Design review of a minibinder against a Bacteroidota HNH endonuclease

The target is an HNH endonuclease from Bacteroidota, possibly a single domain of it.

Target sequence: MNTKVYYGEKLFDPRWIAKRKHILNRDQFKCVHCKRSEVKLHVHHRQYHIIKRLNVHADPWDYADNLLITLCESCHSKGHRLYEVPIKYI

Starting binder sequence: NEPLSEEERAVLRELLDIFERTEDMEGRIQRIQDRMSERTSRAFMRLMRALRRGGPGPLEGLSPEQREYVRRFLREWERGFAEYVEEWFRNQ

In silico complex, binder last:
């Protein structure tokens, strides 16, 4: 099985749905950068963790809150162009 | 190969509606995630596993036209989701 496809299915796991909503609520359902709320909003990981022993990504919900951020598509695209999302081996 | 539960059928109906109203996969995924509770998320995961396994049970009681519609949905979902996940890792 493709490990990326397996990880993608976790994006519908109840634990991720709850975490995502928690972060959206923390960010007042607004883009943290531009503060707009009437646009599509995405919850993004500011870094990704790879569990060294298993060589797999940590579960998407298993991150400290400060490693997740709500951004609109425009601000996310700008950030992605200017910054790389770091990978941390844990 | 059991038929879908009432809860799973309700989720399927909602997914089909989202796919008809939204053309981009990212938007579809966002709407799905926005609408889910913990309970419907579990039903979604069960539904998708059942449809991927195939067989006649999950589609029992549907007309031939409805079955074909669900099969087209599943093909579109699998292709679009695979692309979405690849893009997720490239862009995250």

All structures and binding effects described here are computed predictions, and none is a laboratory measurement.

The first step swaps the binder's arginine 42 to tryptophan and glutamine 92 to asparagine. This variant is predicted to bind less strongly than the starting sequence. Originally, Arg42 in the third helix rests on the target's Pro14, and Gln92 at the chain's end lies against the target's Tyr48. The variant cannot be placed reliably on the target, and either swap could be responsible. The starting sequence remains the working design, the best so far, on which each step builds.

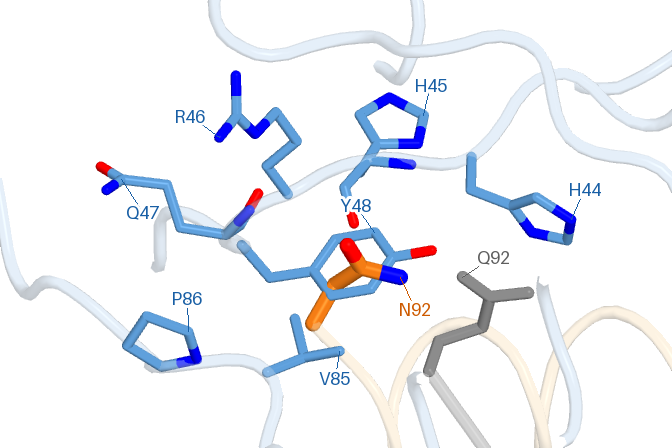
Glutamine 92 to asparagine, laid onto the earlier pose near the target's His44 and Tyr48, with the old side chain gray, the new one orange and target residues blue. The close-ups each come from a single predicted structure, whose polar contacts are dashed; the discussion ignores those that don't recur across predictions.

The next step swaps glutamate 78 to aspartate, in the binder's fourth helix, and makes predicted binding much weaker. Glu78 has no consistent contact with the target, yet shortening it by one carbon leaves the model without a dependable binding position. The contacts do not explain this. Glu78 stays.

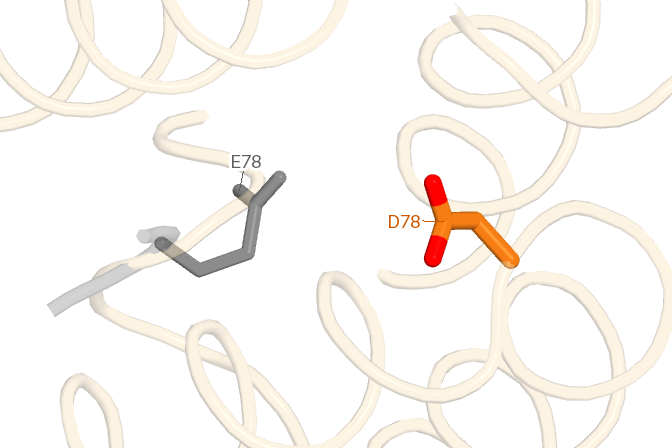
Glutamate 78 to aspartate, laid onto the earlier pose, with no target residue close enough to draw.

With the binder's phenylalanine 44 swapped to serine and glutamine 92 to glycine, one would expect a weaker hold on the target. In the working design, Phe44 in the third helix presses against the target's Phe12, and Gln92 meets the target's Tyr48. The variant has no trustworthy placement. Losing an aromatic partner for Phe12 is a plausible cost, but it cannot be separated from losing the side chain at 92. Neither swap is kept.

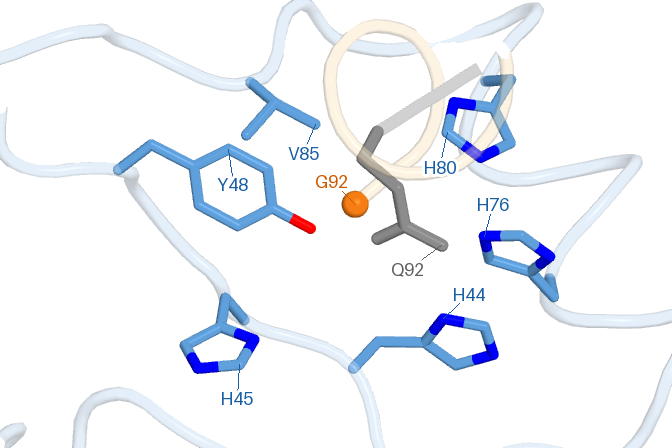
Glutamine 92 to glycine, near the target's His44 and Tyr48.

Swapping glutamine 30 to threonine, in the binder's second helix, gives a predicted improvement in engagement of the target. Both residues lie against the target's His42 and form a hydrogen bond with it. Threonine is shorter and less flexible, so it may lose less freedom on binding, though the unchanged contacts cannot establish that. Thr30 enters the working design.

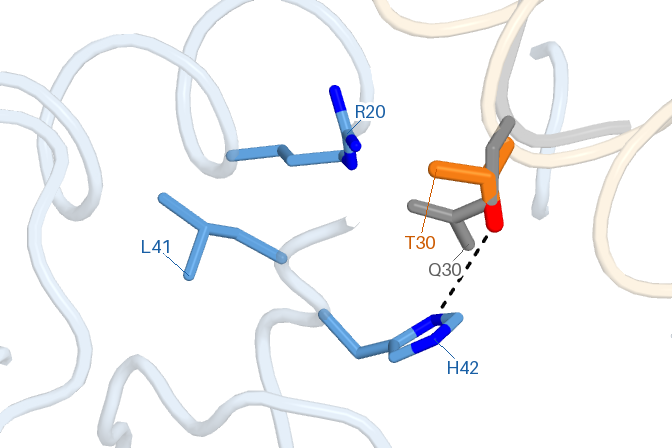
Glutamine 30 to threonine, beside the target's Arg20, Leu41 and His42.

Glutamine 33 to tyrosine, also in the second helix, is predicted to reduce affinity sharply. Gln33 forms a hydrogen bond to the backbone of the target's Leu11 and sits against its Phe12, Ile17 and Arg20. Tyrosine keeps all of this, adding packing with Leu11 and a hydrogen bond to the target's Trp16. Elsewhere, however, the binder's Asp24 and Asp34 lose their salt bridges to the target's Lys40 and Arg20, respectively, and its Glu26 stops packing against the target's His42. The ring seems to gain local contacts at the expense of the helix's overall fit. Gln33 stays.

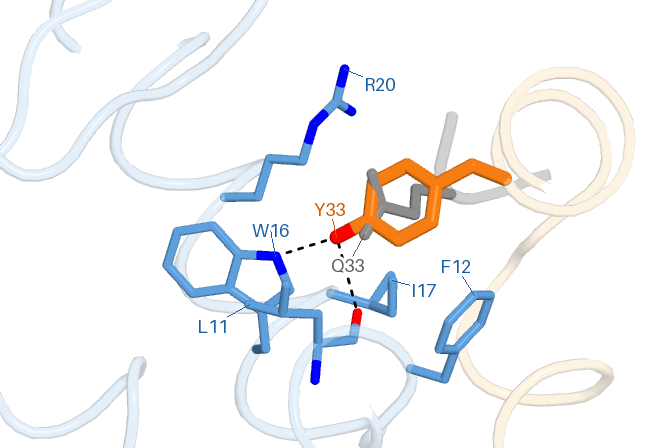
Glutamine 33 to tyrosine, among the target's Leu11, Phe12, Trp16, Ile17 and Arg20.

The next variant swaps the binder's glutamate 23 to proline and isoleucine 32 to leucine, and it is predicted to bind more strongly. Position 23 is in a loop and has no lasting target contact with either residue. At 32, leucine meets the target's Phe12 just as isoleucine does. Proline can stiffen a loop and leucine generally suits a helix better than isoleucine, so either might help. Both are carried forward, with the credit unassigned.

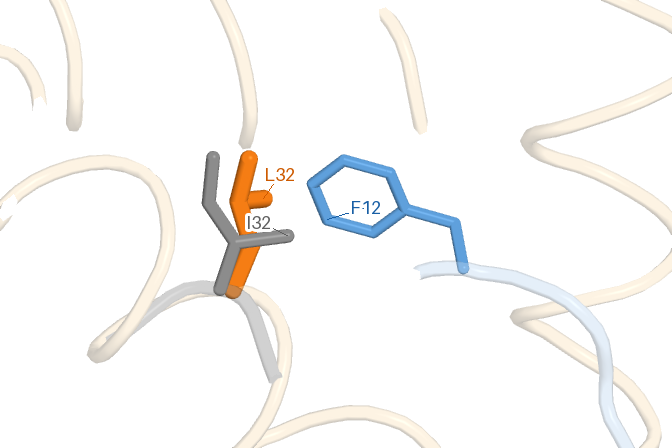
Isoleucine 32 to leucine, against the target's Phe12.

Glutamate 26 to alanine, in the second helix, makes little difference to predicted binding. Glu26 rests on the target's His42 and forms a hydrogen bond with it, but also sits near the like charge of the target's Glu73. Alanine gives up these interactions, while the binder's Trp88 gains contact with the target's Leu11. The lost attraction and the relieved repulsion may roughly cancel. The working design keeps Glu26.

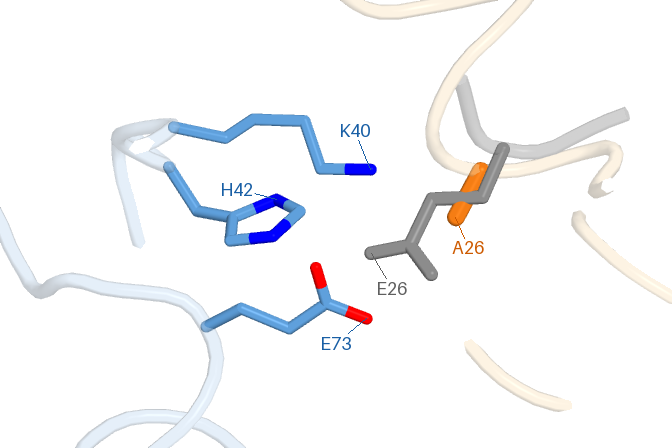
Glutamate 26 to alanine, near the target's Lys40, His42 and Glu73.

After swapping arginine 21 to glutamate, in the binder's first helix, one would expect about equally tight binding. Neither residue engages the target consistently, which probably explains why reversing the charge matters so little. A new contact between the binder's Trp88 and the target's Tyr7 brings no evident benefit. The swap is set aside.

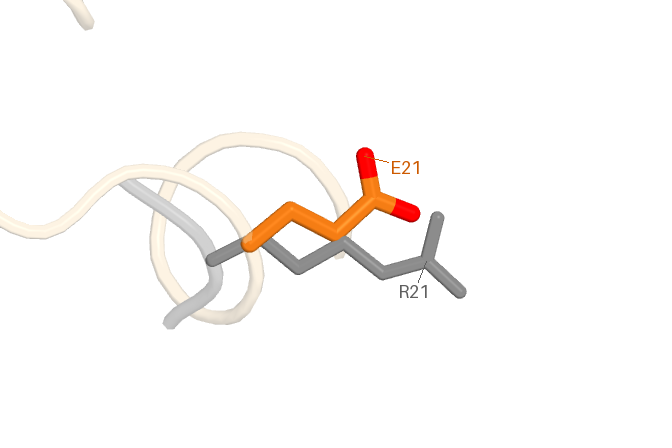
Arginine 21 to glutamate, with no target residue within drawing range.

Returning the binder's threonine 30 to glutamine while swapping serine 41 to valine brings a large predicted loss in engagement. In the current model, Thr30 leans on the target's Lys40. Ser41, in the third helix, forms a hydrogen bond to the backbone of the target's Phe12 and touches its Pro14. The variant finds no convincing binding position. Valine lacks the hydroxyl for that bond, making it a reasonable suspect, but this step also undoes an earlier gain at 30. Both swaps are dropped.

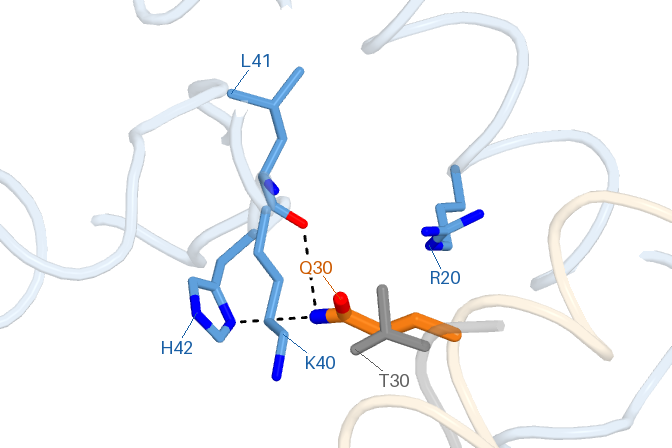
Threonine 30 to glutamine, near the target's Arg20, Lys40, Leu41 and His42.

Glycine 57 to glutamate, in a binder loop, is predicted to roughly preserve affinity. Neither residue makes sustained contact with the target, so the added charge appears to have nothing there to attract or repel. The binder's Trp88 picks up contacts with the target's Tyr7 and Leu11, again without a clear gain. Gly57 remains.

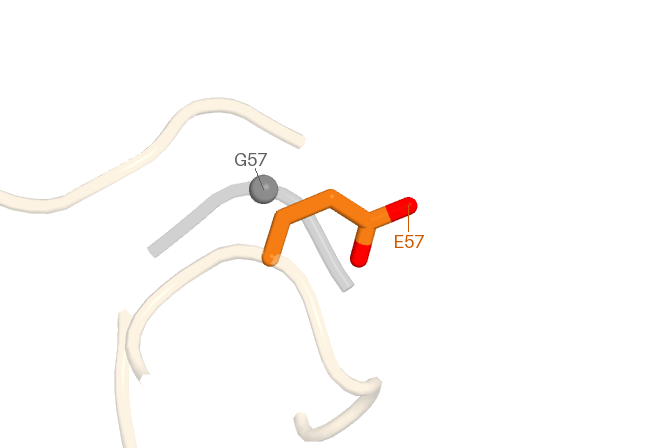
Glycine 57 to glutamate, too far from the target for any of its residues to appear.

The variant with methionine 45 swapped to phenylalanine, in the third helix, is expected to bind far less strongly. Both side chains lie against the target's Phe12 and Asp13, and the binder's Trp88 even gains contact with the target's Tyr7. The contacts therefore do not account for the loss. A rigid ring may fit poorly in a space to which flexible methionine can adapt. Met45 is retained.

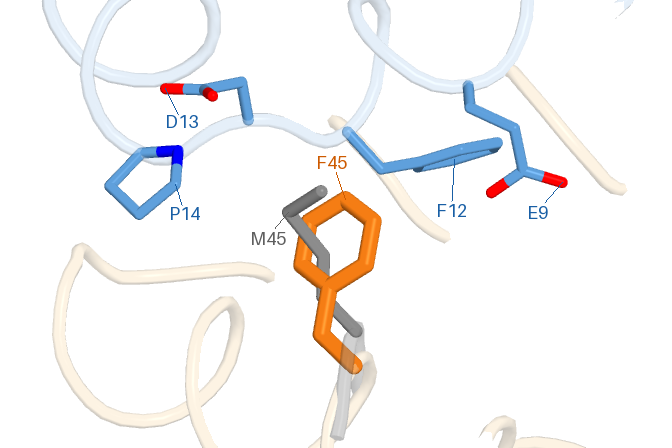
Methionine 45 to phenylalanine, beside the target's Glu9, Phe12, Asp13 and Pro14.

Serine 41 to tryptophan makes predicted binding much weaker. The binder's small serine sits against the target's Pro14 and forms a hydrogen bond to the backbone of its Phe12, whereas the tryptophan variant cannot be docked with any assurance. Tryptophan removes the hydroxyl and adds considerable bulk. Together with the valine-containing variant, this suggests a close-fitting site that favors a small hydrogen-bonding residue. Ser41 stays.

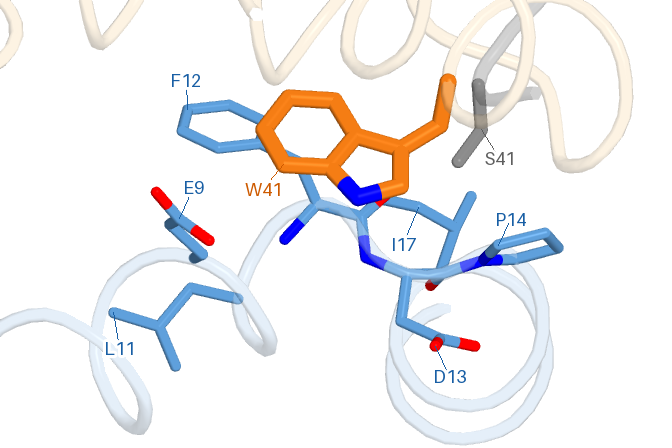
Serine 41 to tryptophan, laid onto the earlier pose near the target's Phe12, Asp13, Pro14 and Ile17.

With phenylalanine 81 swapped to methionine, in the fourth helix, one would expect tighter binding. Both residues cover the target's Gly8 and Phe12, but the contacts farther along the helix change. The binder's Tyr84 now reaches the target's Leu11, and its Val85 and Trp88 meet the target's Tyr7, while its Phe89 leaves the target's Lys4. Since Gly8 has no side chain, helices can approach closely here, and a slimmer, flexible residue may let the binder settle better. Met81 joins the working design.

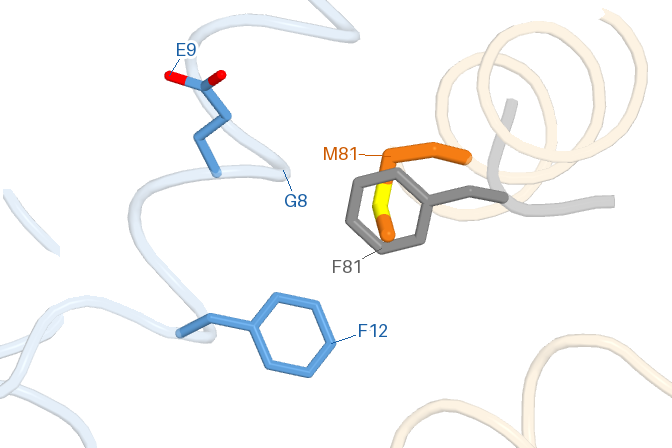
Phenylalanine 81 to methionine, over the target's Gly8, Glu9 and Phe12.

Swapping the binder's aspartate 34 to leucine and arginine 52 to glutamate produces a large predicted loss in engagement. Asp34, in the second helix, forms a salt bridge with the target's Arg20. Arg52, in the third, touches the target's Met1 here and pairs with its Glu9 in the starting model. No reliable complex emerges for the variant. Leucine cannot make the salt bridge, and glutamate could repel Glu9, so either or both may be costly. Neither is adopted.

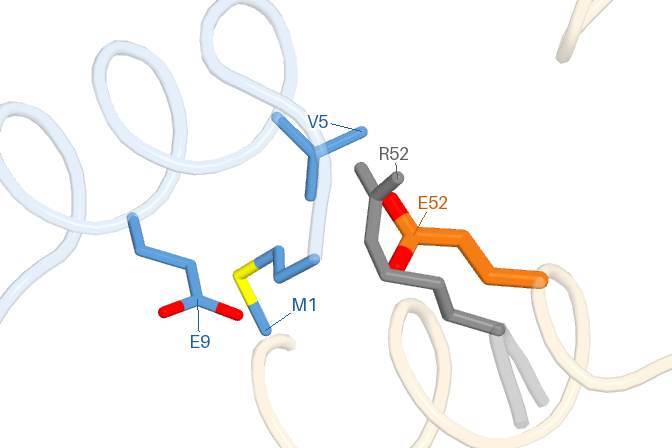
Arginine 52 to glutamate, near the target's Met1, Val5 and Glu9.

Tyrosine 84 to aspartate, in the fourth helix, is predicted to reduce affinity. The tyrosine ring lies on the target's Leu11, while aspartate makes no regular target contact. The binder's Met45 also loses touch with the target's Phe12. A short, charged side chain is probably a poor substitute for a broad ring against leucine. Tyr84 is kept.

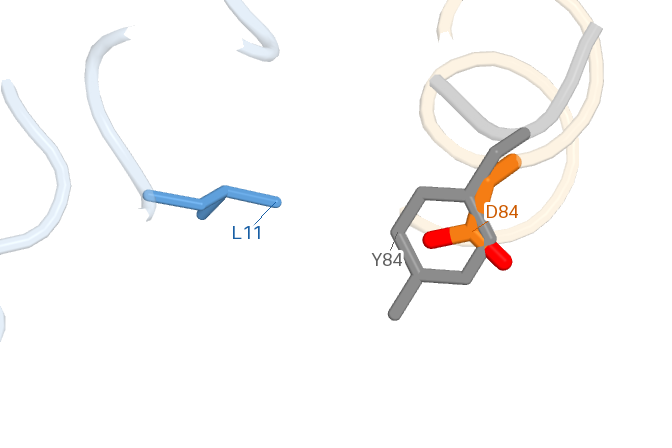
Tyrosine 84 to aspartate, next to the target's Leu11.

The variant with leucine 15 swapped to methionine, in the first helix, is expected to bind about as strongly as the working design. Neither hydrophobic residue has a persistent target contact. Elsewhere, the binder's Thr30 regains its hydrogen bond to the target's His42 and its Met45 loses contact with the target's Phe12, with no clear net effect. Leu15 remains.

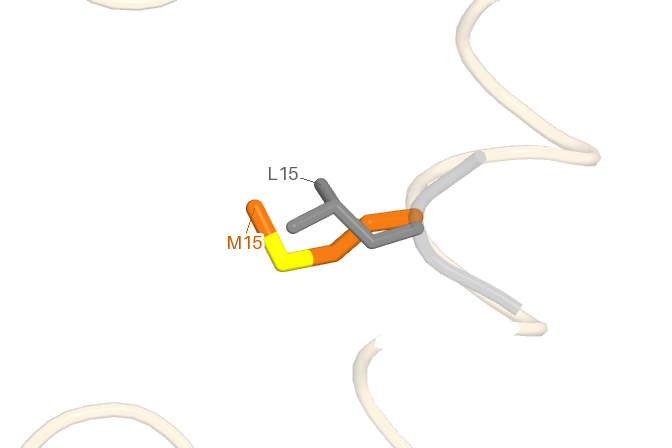
Leucine 15 to methionine, with no target residue near enough to show.

Glutamate 78 to aspartate, tried again on the current working design, makes predicted binding stronger. Glu78 only grazes the target's Val5, whereas Asp78 sits against it, and the binder's Glu86 forms a salt bridge with the target's Lys4. The same swap brings a large predicted loss in the starting sequence, so its effect seems to depend on the surrounding design. Nearby Met81 may have changed how this helix sits, but no variant isolates that link. Asp78 is carried forward.

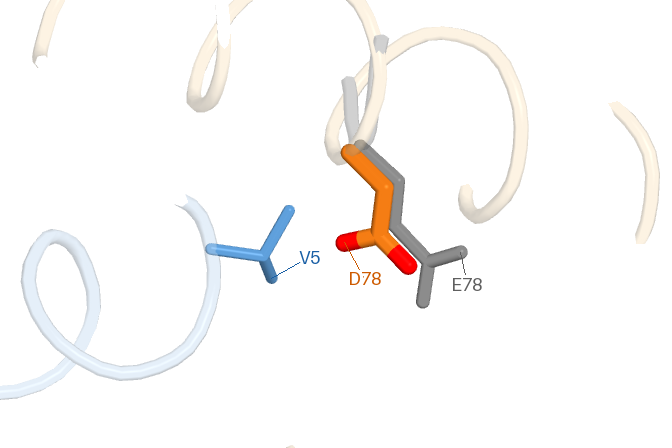
Glutamate 78 to aspartate, beside the target's Val5.

The best design overall carries Pro23, Thr30, Leu32, Asp78 and Met81. It is predicted to bind far more strongly than the starting sequence, with a confidently modelled interface.

Final binder sequence: NEPLSEEERAVLRELLDIFERTPDMEGRITRLQDRMSERTSRAFMRLMRALRRGGPGPLEGLSPEQREYVRRFLREWDRGMAEYVEEWFRNQ

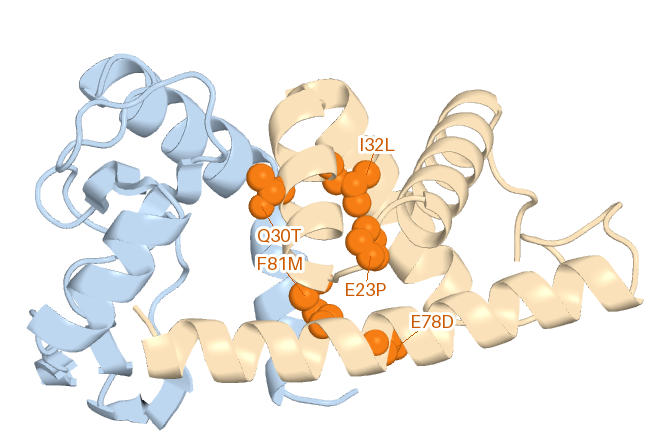
The whole final complex, with the target pale blue, the binder pale orange and side chains that differ from the start as orange spheres.

The predictions favor a binder that surrounds the target's Phe12 with hydrophobic side chains, here Ile29, Leu32, Met36, Phe44, Met45, Trp77 and Met81. Fit appears to matter more than size, since methionine is preferred to phenylalanine at both 45 and 81. The binder's fourth helix extends this surface, with Tyr84, Val85, Trp88 and Phe89 covering the target's Tyr7 and Leu11. A ring is favored over aspartate at 84, while aspartate at 78 helps only in the later design.

Around this patch, the predictions favor glutamine at binder position 33 and a small serine at 41, which form hydrogen bonds to the target's backbone at Leu11 and Phe12, along with threonine over glutamine at 30. They also support keeping the binder's Asp34, Arg52 and Glu86 opposite the target's Arg20, Glu9 and Lys4, although none of these salt bridges is tested alone. The swaps tried at binder positions 15, 21, 26 and 57 offer little. The clearest thing to avoid is a bulky ring at 33, 41 or 45, even where the model shows it making extra contacts.